# Mutating a minibinder against a Mov34/MPN/PAD-1 family protein

The surface this binder covers is a patch of helices, strands and loops on a Mov34/MPN/PAD-1 family protein from Gammaproteobacteria. The binder is a helical miniprotein of 73 residues. All structures here are computer models, and every effect on binding is predicted from them, not measured.

Target sequence: MPSSSINRFKRLGPQLWELGDGGYLFIEDTVLELIGRYRQHAYSAPEAGGFLAGFYKGLDLHVVNLTVPQSRDRRSRFRFNRLDPKHVHQVTEWYEQSAGEINCLGEWHTHPESSPTPSGIDINGWQLFNKSRCGQRAIFIIAGTENTWTGELQVSL

Starting binder: MTKEELKEAFKEALAAFKKWAESNGDDPELLKDFKKAMEDFKEVYKEYKGSGYDDEEVKRMANNGLLLLFMLR

Computed backbone of the complex, before any changes:
Amino acid sequence: MPSSSINRFKRLGPQLWELGDGGYLFIEDTVLELIGRYRQHAYSAPEAGGFLAGFYKGLDLHVVNLTVPQSRDRRSRFRFNRLDPKHVHQVTEWYEQSAGEINCLGEWHTHPESSPTPSGIDINGWQLFNKSRCGQRAIFIIAGTENTWTGELQVSL
Amino acid sequence: MTKEELKEAFKEALAAFKKWAESNGDDPELLKDFKKAMEDFKEVYKEYKGSGYDDEEVKRMANNGLLLLFMLR
């Protein structure tokens, strides 16, 4: 049976990545700055995460906003469970306010290590996330203390 | 199924979700309403998808509908 593989995007600049199929990923600086505020620098800092939101534009993706941790989320140093309905509520508000142009593009979370790589838990969660997307591309961001991993699951076949 | 029928089913699922979310997920009758609206949307979407029609508005709508499904897992 085919299985998903991980495809890390090549970073071309502070806000720009190359997707594997000739498209580009552009992330607004405000999104990157806010993710940066949640990096787990303190020993006891809990993982953070949320949805990424923005535009599908041909082969390109443009992330313009994100959701952030909410009070009903489950957070610890090594775990972030996005449980609060406000994440979905916020994304659907952006969808409605933009006449359907802004969509969920994926999700982000933090890791406590300096140079993050996806864990088995991350990959399993992303596989479930992708099963529900009707073939719509999803991208994922992991922010470590020093570096950021950006990529996708690439379904074989 | 028509594109307009799909849009109406999605609108109802989203409205039911919003009511439930505004109750902080604590109202079982609102959850019941949300579950029902989602089952209706899934059925309409299944019939629409099976017709072979697939455009960008429908893809975006489905993407948001499937996010609602995560709240029911």
């Amino acid at each position: 049976m085919p299985s998903s593989s991980i495809n890390r995007f090549k970073r071309l600049g502070p806000q720009l990545w190359e997707l594997g199929d000739g498209g580009y990923l552009f992330i607004e600086d405000t999104v990157l700055e806010l993710i940066g505020r949640y990096r787990q620098h303190a020993y006891s800092a809990p993982e953070a995460g949320g949805f990424l939101a923005g535009f599908y534009k041909g082969l390109d993706l443009h992330v313009v906003n994100l959701t952030v941790p909410q009070s009903r989320d489950r957070r610890s140093r090594f775990r972030f469970n996005r449980l609060d309905p406000k994440h979905v509520h916020q994304v659907t508000e952006w969808y409605e306010q933009s006449a359907g142009e802004i969509n969920c593009l994926g999700e982000w979370h933090t890791h406590p290590e300096s140079s993050p790589t996806p864990s088995g838990i991350d990959i399993n969660g992303w596989q479930l996330f992708n099963k529900s997307r009707c073939g719509q591309r999803a991208i994922f961001i992991i922010a470590g203390t020093e570096n950021t991993w950006t990529g996708e699951l690439q379904v074989s076949l | 199924m028509t594109k307009e029928e799909l849009k109406e089913a999605f609108k109802e699922a989203l409205a039911a979700f919003k009511k439930w979310a505004e109750s902080n997920g604590d109202d079982p009758e609102l959850l019941k309403d949300f579950k029902k609206a989602m089952e209706d949307f899934k059925e309409v979407y299944k019939e629409y998808k099976g017709s072979g029609y697939d455009d960008e508005e429908v893809k975006r709508m489905a993407n948001n509908g499937l996010l609602l499904l995560f709240m029911l897992r």

Each step mutates the binder and compares it with the reference, the best design so far.

Step 1. We begin with glutamine in place of Leu68, in the binder's third helix. The starting design has no reliable pose, so this leucine has no known partners. If you make this mutation, predicted binding goes down. The mutant has no reliable pose either, so contacts cannot explain the loss.

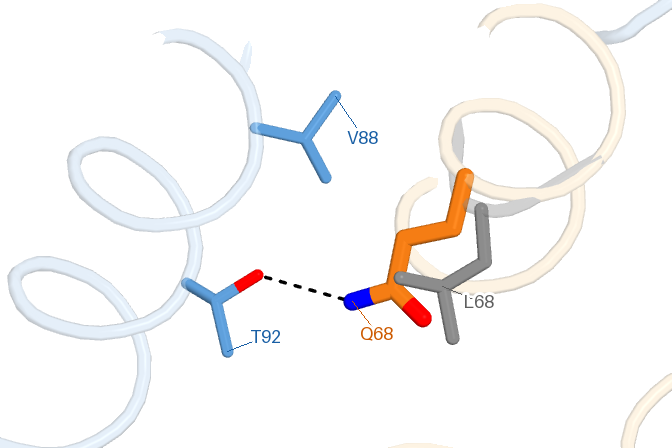
Glutamine in place of Leu68 with target Val88 and Thr92, showing the old side chain in gray, the new in orange and target residues in blue. Throughout, dashed lines are the polar contacts of just the one model drawn; the text goes by what most predictions agree on, which may be fewer bonds.

Step 2. Next come aspartate in place of Leu67 and isoleucine in place of Met71, both in the third helix and without known partners. If these are introduced, binding is expected to weaken. The placement stays uncertain, and neither mutation can be blamed alone.

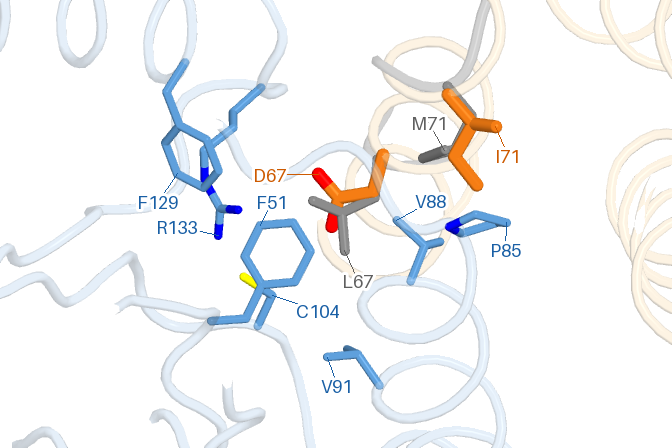
Aspartate at 67 and isoleucine at 71, with target residues including Phe51, Pro85 and Val88.

Step 3. This step puts glutamine in place of Phe17, in the first helix, and isoleucine in place of Arg60, in the third. Neither has established contacts. When the pair is applied, modelled binding should weaken. There is again no dependable pose to interpret.

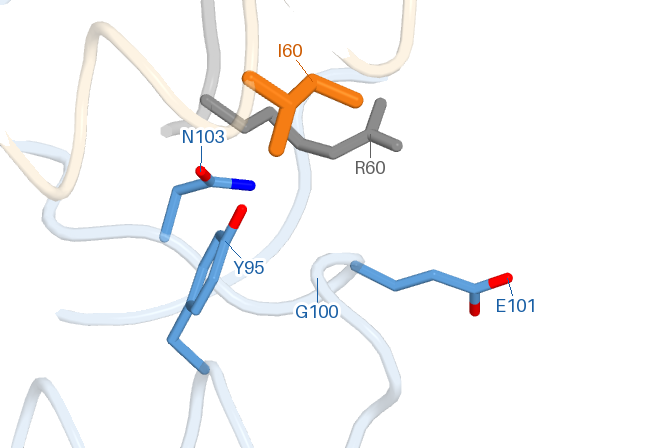
Isoleucine in place of Arg60, with target Tyr95, Gly100, Glu101 and Asn103.

Step 4. Now we try isoleucine in place of Tyr45, in the second helix, and alanine in place of Leu67, still without assigned partners. Predicted binding is worse than that of the reference. With the pose unresolved, the cause is unclear, and the starting design remains the reference.

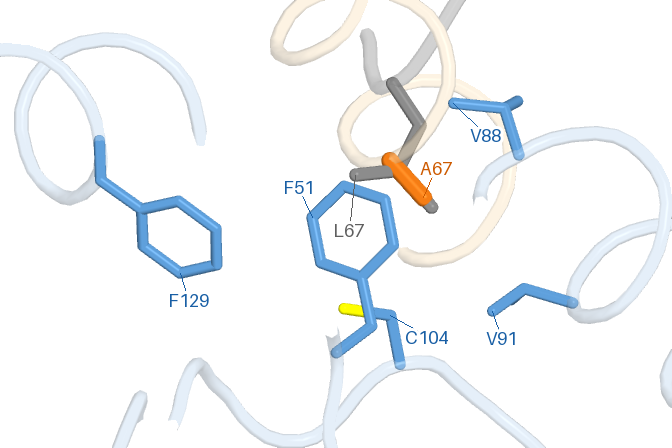
Alanine in place of Leu67, with target Phe51, Val88, Val91, Cys104 and Phe129.

Step 5. Here we put histidine in place of Leu66, another third-helix residue with no known contacts. This probably improves binding, the model indicates. A credible pose appears, with His66 resting on the target's Ser132 and hydrogen-bonding to its backbone. That bond, which a leucine side chain cannot make, may help locate the helix. This design becomes the reference.

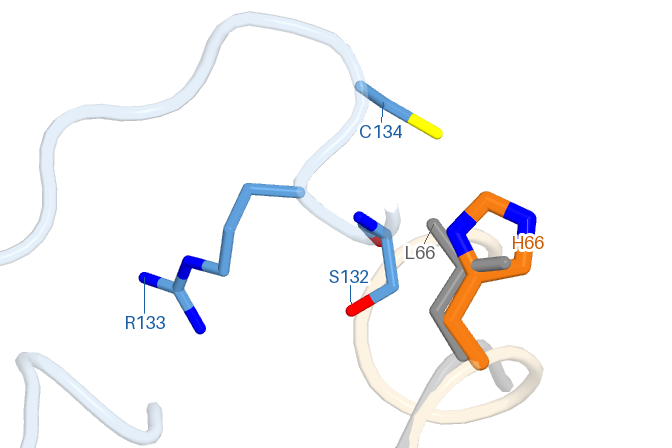
Histidine in place of Leu66, with target Ser132, Arg133 and Cys134.

Step 6. We combine leucine in place of Asn63 with phenylalanine in place of Leu67. Asn63 hydrogen-bonds to the target's Gln136 and Arg133 backbone, while Leu67 lies against the target's Phe51 and Val88. If you make both mutations, predicted binding drops sharply. The pose becomes unreliable; lost hydrogen bonds or crowding by the ring could be responsible.

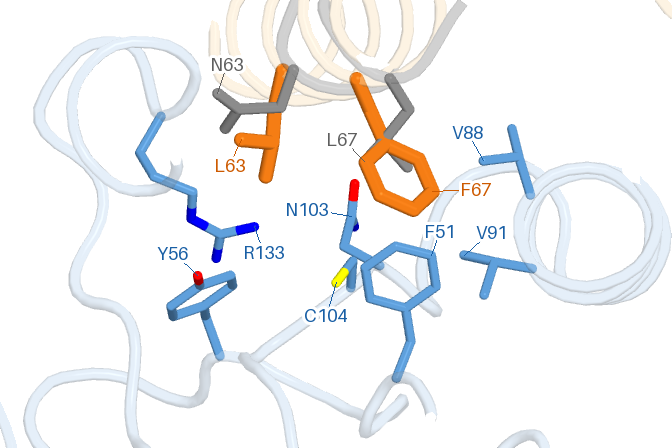
Leucine at 63 and phenylalanine at 67, with target residues including Phe51, Val88 and Arg133.

Step 7. The mutations are threonine in place of Leu68, which grazes the target's Val88 and Thr92, and arginine in place of Phe70, which rests on the target's Ser132. If they are introduced, binding is predicted to weaken. No trustworthy pose survives, perhaps because this face of the helix loses two hydrophobic side chains.

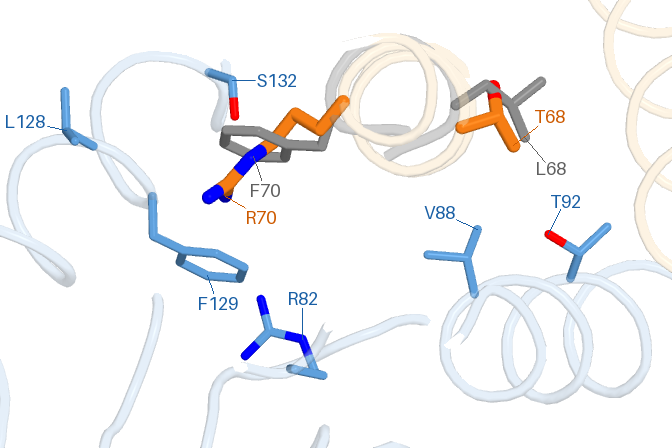
Arginine at 70 and threonine at 68, with target residues including Val88, Thr92 and Ser132.

Step 8. We try tryptophan in place of Phe10, which sits against the target's Tyr95 from the first helix, and lysine in place of Glu56, which brushes the target's Gln136 from the third. When both are applied, modelled binding should weaken greatly. The binder loses its clear placement, and the larger ring and the charge reversal cannot be separated as causes.

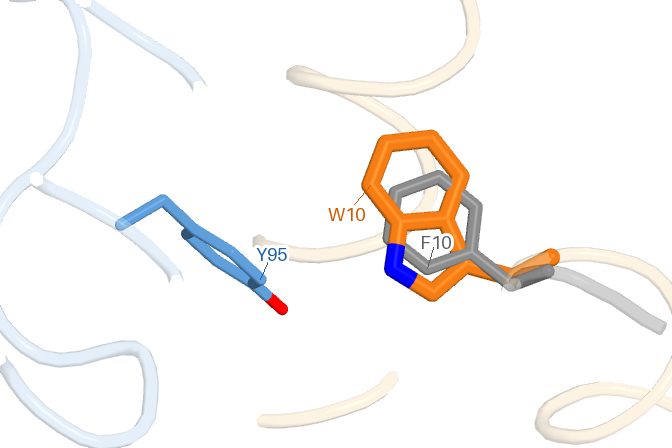
Tryptophan in place of Phe10, with target Tyr95.

Step 9. Leucine in place of Asn63 returns, now with leucine in place of Phe70. At stake are the hydrogen bonds to the target's Arg133 and Gln136, and the contact with its Ser132. Predicted binding is better than that of the reference. Leu63 lies against Arg133 and Gln136 without hydrogen bonds, and Leu70 has no consistent partner. The binder's Ala21 gains the target's His89, and Leu67 gains the target's Val91, suggesting a snugger fit overall. Both mutations are kept. Leu63 is evidently tolerated here, which casts suspicion on Phe67 in step 6.

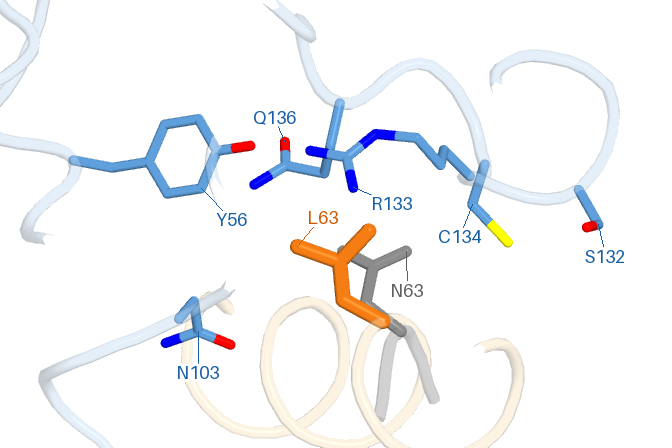
Leucine in place of Asn63, with target residues including Tyr56, Arg133 and Gln136.

Step 10. We put tyrosine in place of both Arg60, which touches the target's Asn103, and Leu63, which touches its Arg133 and Gln136. The prediction is that this severely impairs binding. Yet Tyr60 adds the target's Tyr56, while Tyr63 adds the target's Cys134 and a hydrogen bond to the Arg133 backbone. These contacts do not explain the loss, though two large rings may fit awkwardly.

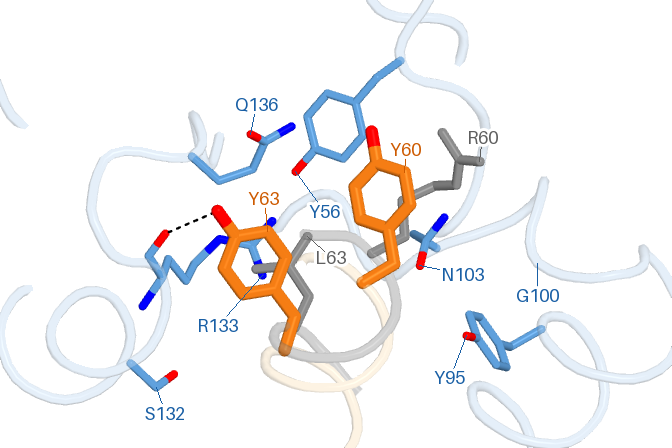
Tyrosines at 60 and 63, with target residues including Tyr56, Asn103, Arg133 and Gln136.

Step 11. Next are asparagine in place of Leu63, which lies along the target's Arg133 and Gln136, and phenylalanine in place of Leu67, nestled among its Phe51, Val88, Val91 and Cys104. If you make these mutations, computed binding falls steeply. The pose is no longer credible, as in step 6, which shares Phe67.

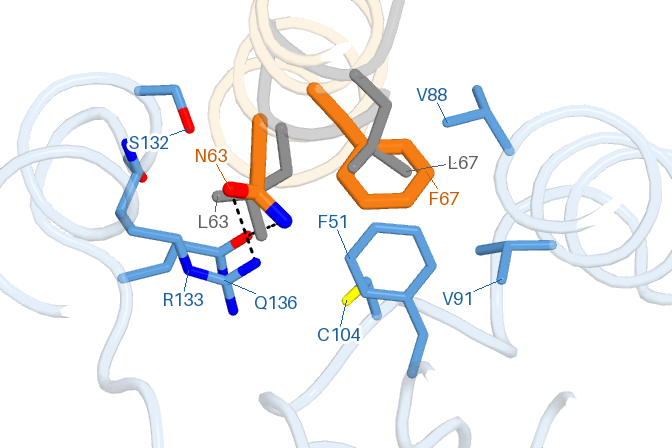
Phenylalanine at 67 and asparagine at 63, with target residues including Phe51, Val91 and Arg133.

Step 12. Phenylalanine in place of Leu67, in that same pocket, is now paired with leucine in place of Met61, which skims the target's Tyr95. If these are introduced, binding is expected to weaken. Both positions keep their partners, and Leu70 gains the target's Phe51 and Phe129. However, His66 loses the target's Ser132, and Ala21 loses its His89. The ring may push the binder out of position, although it is never tested alone.

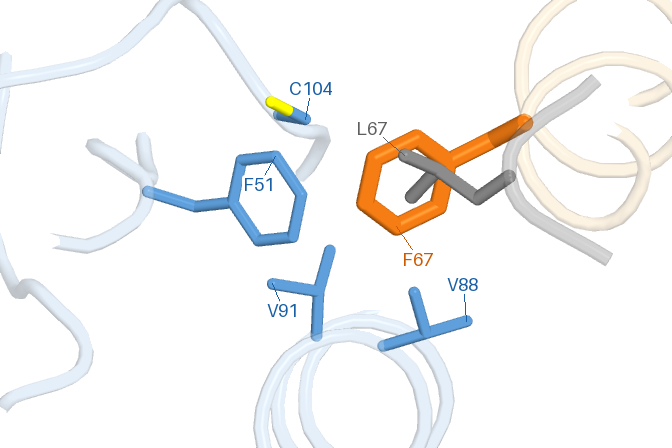
Phenylalanine in place of Leu67, with target Phe51, Val88, Val91 and Cys104.

Step 13. We try histidine in place of Asn64 and glutamate in place of Met71. Asn64 touches the target's Tyr95 and hydrogen-bonds to its Asn103, while Met71 covers the target's Pro85 and Val88. When both are applied, modelled binding should strengthen greatly. His64 fits against the target's Val91, Thr92 and Tyr95, hydrogen-bonding to Thr92. Glu71 keeps Val88 and forms a salt bridge with the target's Arg82. The binder's Leu14 also shifts from Thr92 to Tyr95, and its Arg60 gains the target's Glu101. A ring that both packs and bonds, plus a complementary charge, plausibly explains the gain, though their shares are unknown. This becomes the reference.

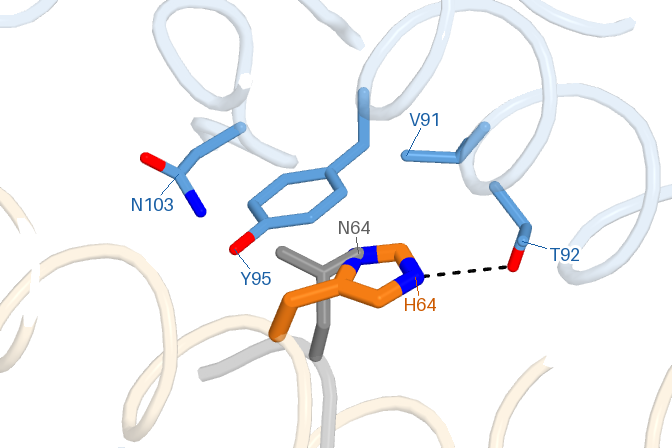
Histidine in place of Asn64, with target Val91, Thr92, Tyr95 and Asn103.

Step 14. The first helix receives lysine in place of Leu14, which contacts the target's Tyr95 and Glu96, and valine in place of Phe17, which contacts its Val88 and His89. Predicted binding is worse than that of the reference. Lys14 forms a salt bridge with Glu96, but the binder's Lys18 loses its own, and Val17 only grazes the target's Val88 and Thr92. The His66 hydrogen bond also disappears. Trading one bridge for another probably cannot repay the lost aromatic packing.

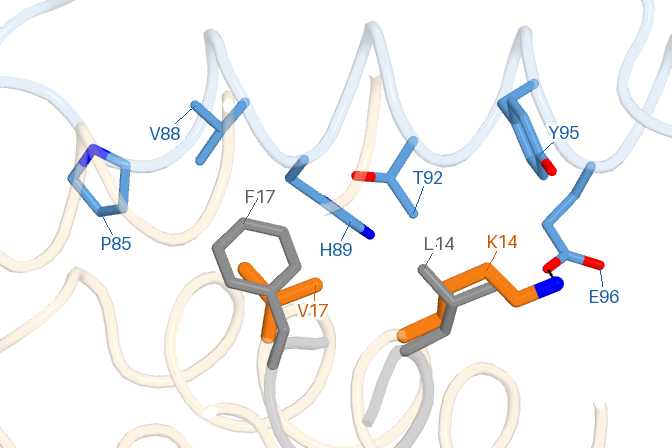
Lysine at 14 and valine at 17, with target residues including Val88, His89, Tyr95 and Glu96.

Step 15. We put leucine in place of Gly25, a loop residue brushing the target's Arg72 and Pro85, and proline in place of Leu68, which brushes its Val88 and Thr92. In the model, this probably impairs binding badly. Leu25 only skims Arg72, and Pro68 rests on Val88. The first helix rearranges its contacts, with Leu14 losing the target's Tyr95 and Glu96. Proline may distort the third helix, or the loop may need glycine's flexibility.

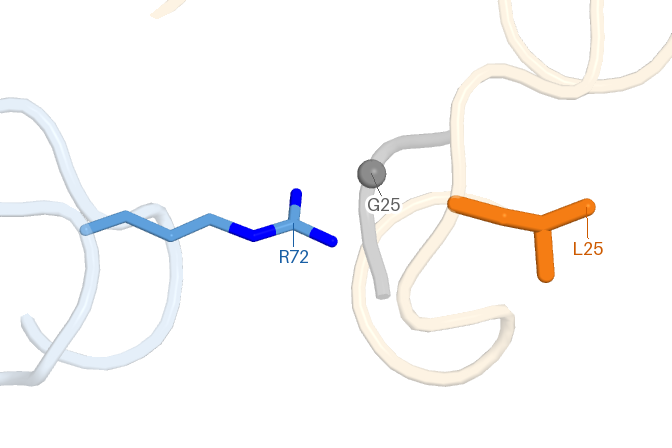
Leucine in place of Gly25, with target Arg72 and the old binder laid onto the new pose.

Step 16. This step puts tyrosine in place of His66, which touches the target's Ser132 and Cys134 and hydrogen-bonds to the Ser132 backbone. If you make this mutation, predicted binding stays about level. Tyr66 loses the bond but adds contact with the target's Arg133, so extra packing may compensate. The reference keeps histidine.

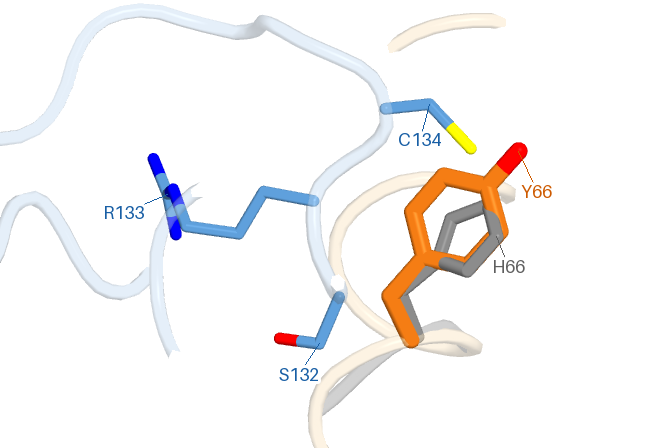
Tyrosine in place of His66, with target Ser132, Arg133 and Cys134.

The best design is the one from step 13, carrying Leu63, His64, His66, Leu70 and Glu71. It has a confidently modelled interface and is predicted to bind far better than the start.

Final binder: MTKEELKEAFKEALAAFKKWAESNGDDPELLKDFKKAMEDFKEVYKEYKGSGYDDEEVKRMALHGHLLLLELR

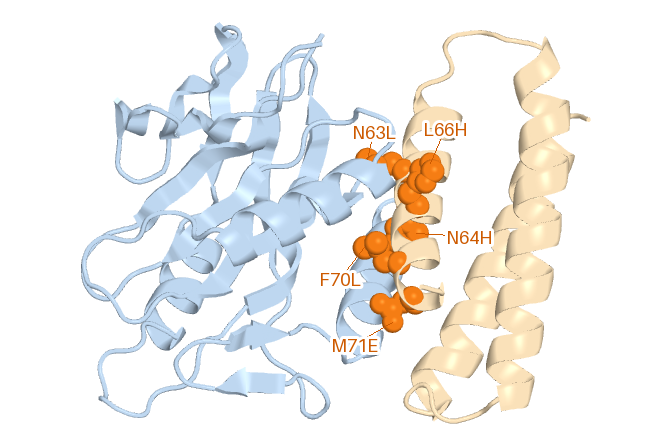
The final complex, with the target pale blue, the binder pale orange and side chains that differ from the start as orange spheres.

The predictions favor a hydrophobic center on the binder's third helix. Leu67 fills the pocket of the target's Phe51, Val88, Val91 and Cys104, flanked by Leu63 against the target's Tyr56, Arg133 and Gln136, and Leu70 against its Phe129. Beside these, they favor histidine at 64 for the target's Thr92 and Tyr95, and histidine or tyrosine at 66 for its Ser132. From the first helix, Phe10 and Leu14 cover the target's Tyr95, and Phe17 covers its Val88 and His89.

Around this center, the favored design matches charges: binder Glu71 with target Arg82, Asp26 with Arg72, Lys18 with Glu96, and Arg60 with Glu101. The predictions argue against phenylalanine at 67, paired tyrosines at 60 and 63, a smaller side chain at 17, and glutamine, threonine or proline at 68. Most of these warnings come from double mutants, so they apply less surely to any single residue.